Q: What chemical problem does this site on the DUF4087 domain-containing protein from Bordetella pose?

A: It consists largely of loops that mix methionine, proline and aromatic side chains with acidic ones, so a binder has to accommodate both oily surface and negative charge. All structures and binding effects here come from prediction, not laboratory testing.

Q: The target sequence is: MKKIAFVLLAASSLIGAPSFAQDRESRCGWIENDMPSGMTLTDKDGNWTIATMTYAADGFDEHMPEVNAQEACGCLDVEVDKASKRVTRLFGGKVIQKKVCASDPSLR

The starting binder, a nanobody numbered sequentially, is: EVQLVESGGGLVQAGGSLRLFCAASGFTIGDYAIAWLRQAPGKRREWVALITLEDKTRYADSVKDRFTISRDNAKNTVSLQMNSLKPEDTAIYFCARNLDDGGILWGQGTQVTVSS

Backbone model:
Amino acid sequence: MKKIAFVLLAASSLIGAPSFAQDRESRCGWIENDMPSGMTLTDKDGNWTIATMTYAADGFDEHMPEVNAQEACGCLDVEVDKASKRVTRLFGGKVIQKKVCASDPSLR
Amino acid sequence: EVQLVESGGGLVQAGGSLRLFCAASGFTIGDYAIAWLRQAPGKRREWVALITLEDKTRYADSVKDRFTISRDNAKNTVSLQMNSLKPEDTAIYFCARNLDDGGILWGQGTQVTVSS
Repeated sequence: MKKIAFVLLAASSLIGAPSFAQDRESRCGWIENDMPSGMTLTDKDGNWTIATMTYAADGFDEHMPEVNAQEACGCLDVEVDKASKRVTRLFGGKVIQKKVCASDPSLR
Repeated sequence: EVQLVESGGGLVQAGGSLRLFCAASGFTIGDYAIAWLRQAPGKRREWVALITLEDKTRYADSVKDRFTISRDNAKNTVSLQMNSLKPEDTAIYFCARNLDDGGILWGQGTQVTVSS
């Protein structure tokens, strides 16, 4: 049996970590394009700002999937800042069928 | 008084082109990010295009490669060149500026009607 998974190399890097890229994670939920107020991701943990008129996550222009509606369901590969509730870096993502978000009780 | 005034709207056939203008008065347009939005009858206002202070441009997917936003600081205007127009582009078009408190300054809008 392998017990290496507990080490969570990321755990030692969480406090005072030298690089925010180590906090990269997949977050799935409702993507809303509600400009000019902003483009947001709402997942189980809350509402995260991706972009506004004056802000955009690093990598937004390169990595944000096309959102062809005011509301979509998607998974984004991101770093966030919990204090500002912003997506700070965007590495990729995809739009998925709305039924995935609609049937997820954690997104209600 | 600080204002944005849109112009250049009108009736055009599908496949045609229009150029909209957003004129600033009471402030220097080059100091602000400027957005174009549109509202079709019975629909929510939707974002169309953005130009940043650094002249970086962004577009809604529905207009990408057909619309071009640009700034003319000498005329204190931002423009929206709209090519390959479709009936679904019919809307009132608004320009918008950010406010320091996070709010939005809106223009009054200009009607664009695309006939088939």

How do they meet?

A: The binder's Leu37, Ile104 and Trp106 rest on target Pro36, its Trp47 on Met35, and its Ala35 and Leu50 on Met53. Its Lys56 and Arg58 form salt bridges with target Asp61, and its Arg44 with Asp34. This is the first template, meaning the best design so far, against which each mutant is judged.

Q: Is binder Ala33→Gly a gain, a loss or neutral?

A: A large predicted loss. Ala33, in CDR1, only grazes target Met53, yet without its methyl group the mutant has no reliable placement. So faint a contact does not explain this.

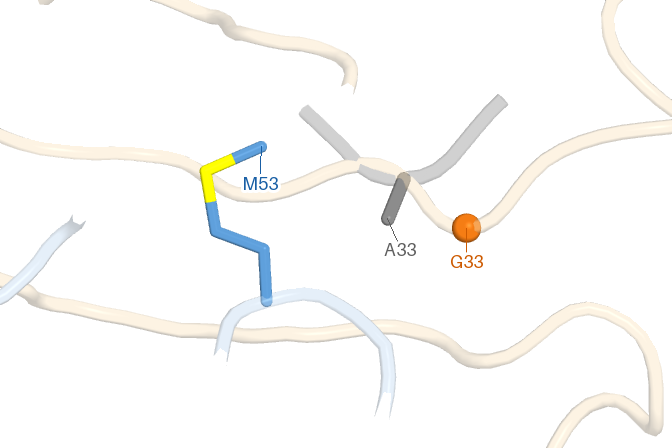
Ala33→Gly near target Met53, with the old side chain gray, the new one orange and target residues blue. These views use one predicted model apiece and draw its polar contacts as dashes; the text counts only contacts that most of the models share.

Q: What do Leu50→Ile, Arg58→Val and Ile104→Val together do to binding?

A: They are predicted to impair it greatly. In the template, these binder residues touch target Met53, Phe60 with Asp61, and Pro36, respectively. The mutant yields no trustworthy complex, and the blame cannot be divided.

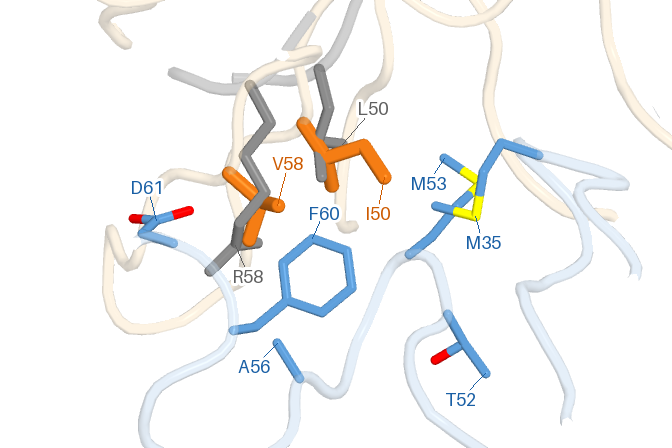
Arg58→Val and Leu50→Ile with target Met53, Phe60 and Asp61.

Q: Up, down or flat after Ile34→Gly?

A: About flat, as modelled. Either residue at this CDR1 position merely brushes target Met53, so the side chain seems to add little to the interface.

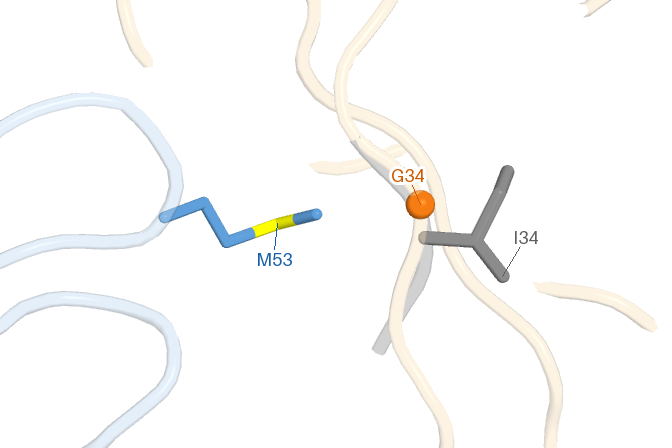
Ile34→Gly near target Met53.

Q: Is Arg58→Trp likely to strengthen binding?

A: No, it is predicted to weaken it sharply. Arg58, in CDR2, lies against target Phe60 and pairs with Asp61. Tryptophan offers a broad, rigid ring with no charge, which may fit poorly, and no dependable pose emerges.

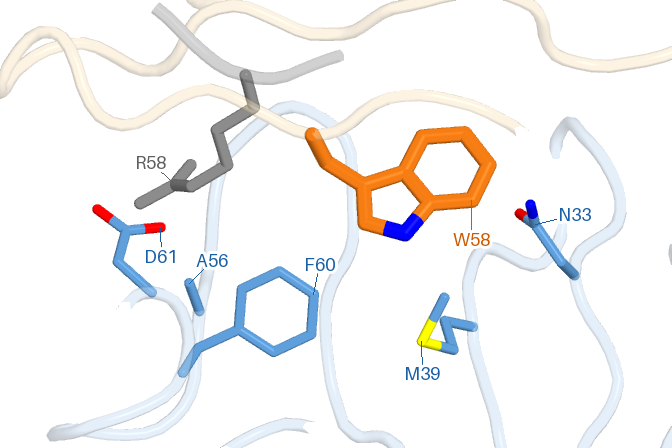
Arg58→Trp with target Ala56, Phe60 and Asp61.

Q: Are Leu50→Ile, Arg58→Ile and Arg97→Lys beneficial, detrimental or neutral as a set?

A: Roughly neutral in the prediction. Ile50 keeps target Met53 and adds Pro36, Ile58 keeps Phe60 and Asp61 and adds Ala56, and CDR3 position 97 still skims Met53. Binder Trp47 reaches Phe60, and binder Ala33 reaches Thr54. Both salt bridges to target Asp61 disappear, with binder Lys56 now hydrogen-bonding to the Ala56 backbone. The new contacts may offset the lost charge pairs.

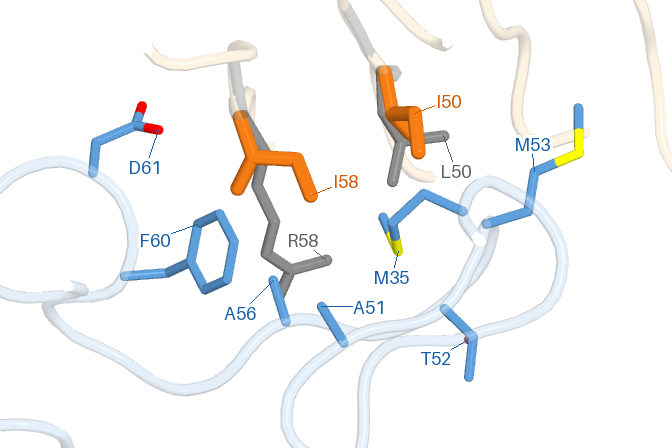
Arg58→Ile and Leu50→Ile with target Met53, Ala56, Phe60 and Asp61, the old binder overlaid on the new pose.

Q: How would you label Leu50→Arg?

A: A heavy computed loss, with no credible docking. Leu50, in CDR2, sits against target Met53. Leucine and isoleucine both suit that oily neighbor, whereas a charge there would probably be costly to bury.

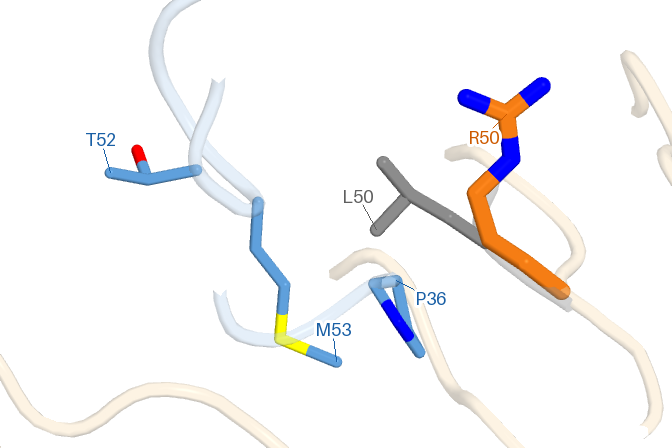
Leu50→Arg with target Pro36, Thr52 and Met53.

Q: What does Arg58→Val do alone?

A: It severely impairs predicted binding, leaving the pose unresolved. Valine gives up the salt bridge to target Asp61 and may be too short to compensate by packing on Phe60. This change could suffice to explain the earlier triple mutant containing it.

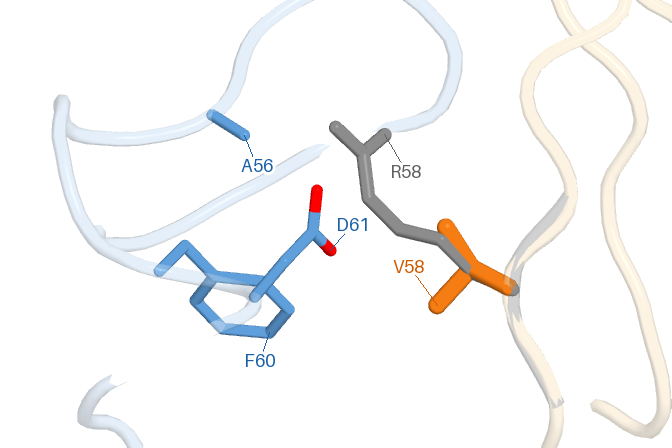
Arg58→Val overlaid on the template's pose, with target Ala56, Phe60 and Asp61.

Q: Which way does binding go after Arg58→His and Asn98→Glu?

A: Far down, by prediction, with no convincing complex. Histidine is shorter than arginine and mostly uncharged, a doubtful partner for target Asp61. Glutamate puts a charge in CDR3 where Asn98 grazes target Met53 and Thr54. Either could be responsible.

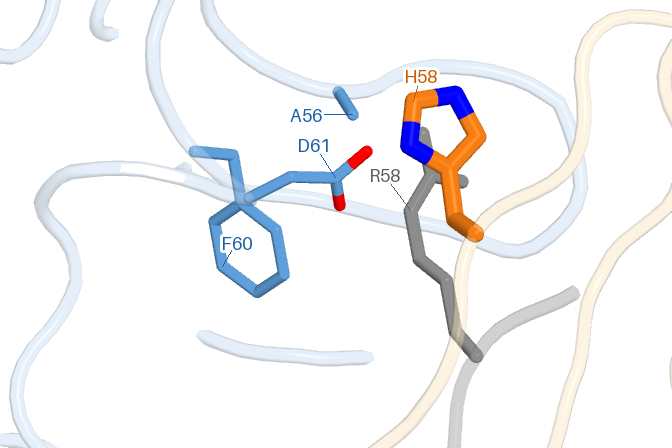
Arg58→His with target Ala56, Phe60 and Asp61.

Q: Are Ala33→Gly, Arg58→Ile and Arg97→Lys likely to strengthen binding?

A: Yes, the predicted gain is large, and this mutant becomes the template. Ile58 packs against target Ala56, Phe60 and Asp61. Binder Trp47 gains Phe60, and binder Thr52 gains Thr54 and Tyr55, although the salt bridges to Asp61 are lost. Positions 33 and 97 still hardly touch Met53. Gly33 fared badly alone, and Ile58 and Lys97 were neutral alongside Ile50, so the credit belongs to the combination.

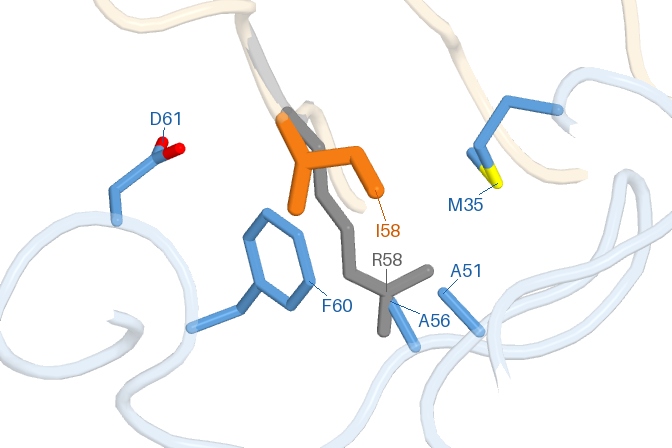
Arg58→Ile with target Ala56, Phe60 and Asp61, the old binder overlaid on the new pose.

Q: Which label fits binder Thr52→Val?

A: Beneficial, as computed, and it is carried forward. This CDR2 residue keeps target Thr54 and Tyr55 and adds Met53. Valine has nearly threonine's shape, with a methyl replacing the hydroxyl, which suggests that this spot prefers a nonpolar surface.

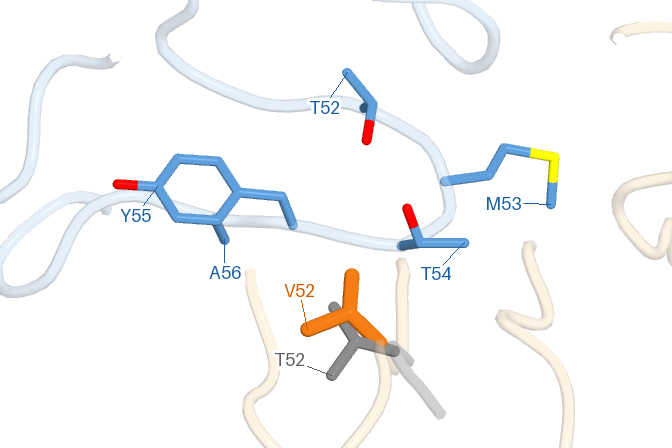
Thr52→Val with target Met53, Thr54 and Tyr55.

Q: Gain, loss or neutral for Ile34→Tyr, Val52→Pro and Tyr59→Trp?

A: A predicted loss. Pro52 holds target Thr54 and Tyr55 but lets go of Met53. Tyr34 remains peripheral, and Trp59 preserves the backbone hydrogen bond to target Asp61. Binder Leu50 picks up target Pro36 and Thr52, evidently without making up the difference. Proline is a plausible cause, though not an isolated one.

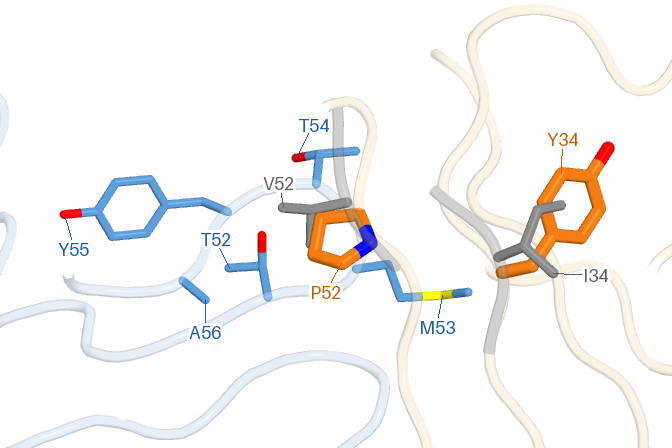
Val52→Pro and Ile34→Tyr with target Met53, Thr54 and Tyr55.

Q: How do Gly33→Ala and Ile58→Tyr affect binding?

A: They are expected to impair it greatly, and no reliable pose remains. Alanine restores a methyl near target Met53 and Thr54, while tyrosine puts a large ring where Ile58 meets Ala56, Phe60 and Asp61. Poor ring fit would agree with the tryptophan and histidine mutants, but Ala33 may contribute.

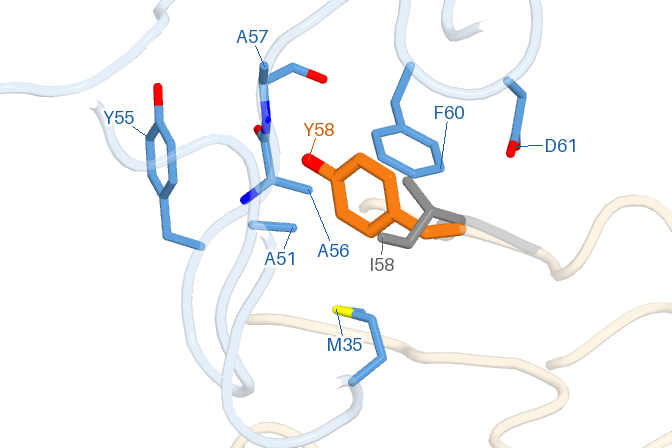
Ile58→Tyr overlaid on the template's pose, with target Ala56, Phe60 and Asp61.

Q: Up, down or flat with Ala35→Phe and Tyr59→His?

A: Steeply down in the model. Phe35, in CDR1, presses on target Pro36 and Met53, which alanine now only brushes, and His59 adds a hydrogen bond to target Asp61. Other contacts form too, but binder Leu37 loses Pro36, Trp47 loses Phe60, and Ile58 loses Asp61. The added bulk may shift the binder off its established contacts, though the two changes cannot be separated.

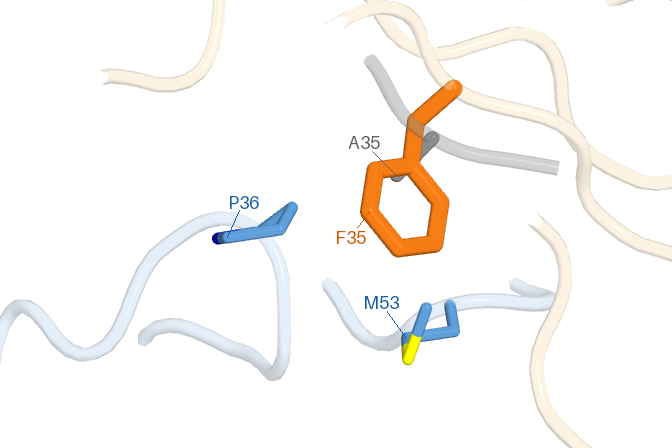
Ala35→Phe with target Pro36 and Met53.

Q: Should Leu50→Ile and Val52→Leu strengthen binding?

A: Yes, the prediction improves, and both enter the template. Ile50 spans target Pro36 and Met53. The longer Leu52 retains Met53, Thr54 and Tyr55 and extends to Ala56. Broader nonpolar packing is the likely reason, with neither change earning sole credit.

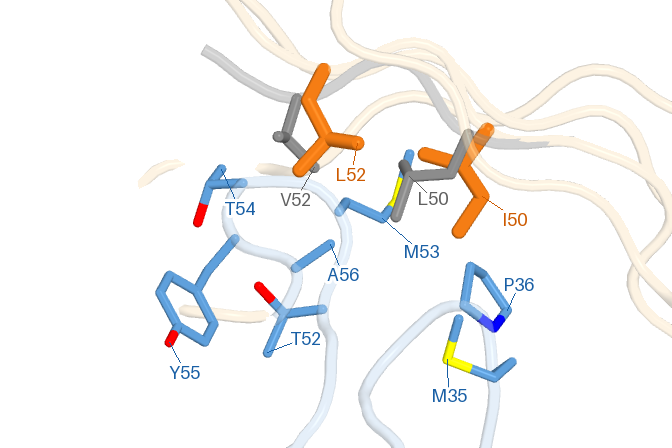
Val52→Leu and Leu50→Ile with target Pro36, Met53, Thr54, Tyr55 and Ala56.

Q: Beneficial, detrimental or neutral for Gly33→Glu, Ile58→Val and Ala96→Arg?

A: Strongly detrimental, as predicted, with no secure placement. Two long, charged side chains replace small residues at the edge of target Met53, and valine shortens the residue covering Ala56, Phe60 and Asp61. Any of these could matter, though Val58 fares badly each time it appears.

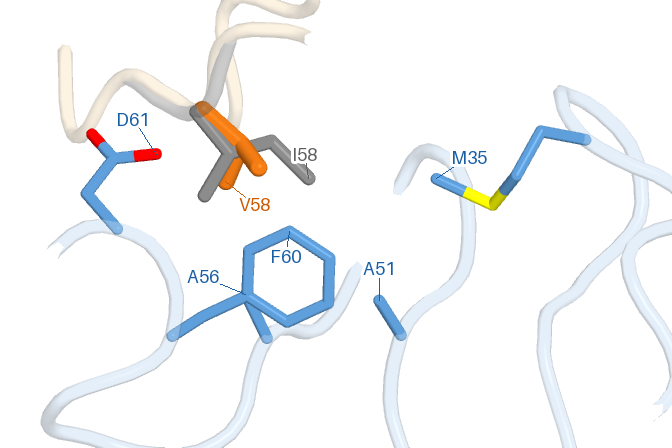
Ile58→Val overlaid on the template's pose, with target Ala56, Phe60 and Asp61.

Q: And the label for Ala35→Gly, Leu52→Lys and Ala96→Thr?

A: A large modelled loss, without a believable complex. Lysine brings charge to where Leu52 covers target Met53 through Ala56. Glycine removes a methyl near Pro36 and Met53, and threonine adds bulk near Met53. The lysine is a reasonable suspect, but its role is not isolated.

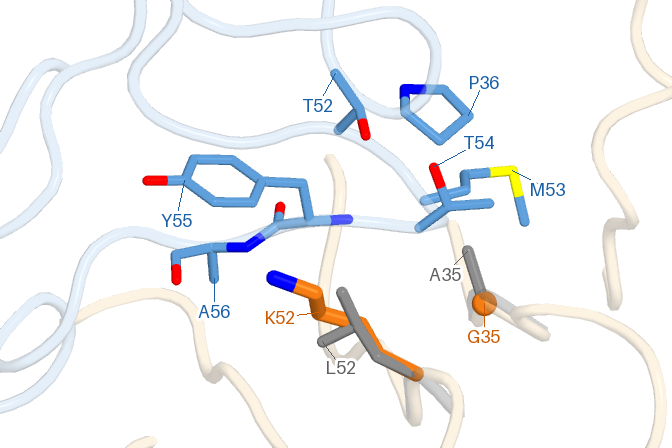
Leu52→Lys and Ala35→Gly overlaid on the template's pose, with target Pro36, Met53 and Tyr55.

Q: Which design comes out best overall?

A: The template carrying Ala33→Gly, Leu50→Ile, Thr52→Leu, Arg58→Ile and Arg97→Lys. Its predicted binding is far better than the starting binder's, and its interface is modelled with confidence.

Its sequence is: EVQLVESGGGLVQAGGSLRLFCAASGFTIGDYGIAWLRQAPGKRREWVAIILLEDKTIYADSVKDRFTISRDNAKNTVSLQMNSLKPEDTAIYFCAKNLDDGGILWGQGTQVTVSS

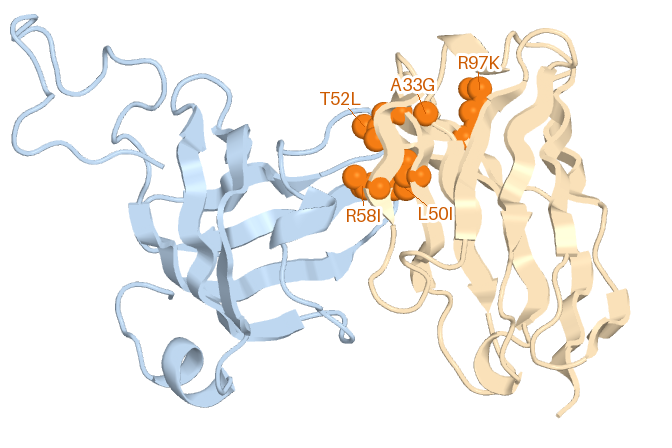
The final complex, with the target pale blue, the binder pale orange and side chains that differ from the start as orange spheres.

Q: What does this target want from a binder?

A: The predictions favor medium-sized aliphatic side chains in CDR2: Ile50 on target Pro36 and Met53, Leu52 along Met53 to Ala56, and Ile58 on Ala56, Phe60 and Asp61. Ile58 pays off in company with Gly33 and Lys97. The binder's framework extends this nonpolar surface, with Leu37 and Trp106 on Pro36 and Trp47 on Met35 and Phe60, while CDR3's Asn98 rests on Met53.

Polar contacts complete the modelled interface. Binder Lys56 pairs with target Asp58, the backbone of binder Tyr59 hydrogen-bonds to target Asp61, and binder Arg44 bonds to the Asn68 backbone. The original salt bridges to target Asp61 appear dispensable.

The predictions argue against arginine at binder position 50, and against valine or aromatic rings at 58. On weaker evidence, from combined changes, they also discourage proline or lysine at 52, bulk at 35, and new charges beside target Met53. Extra contacts appear to help only when the existing packing survives.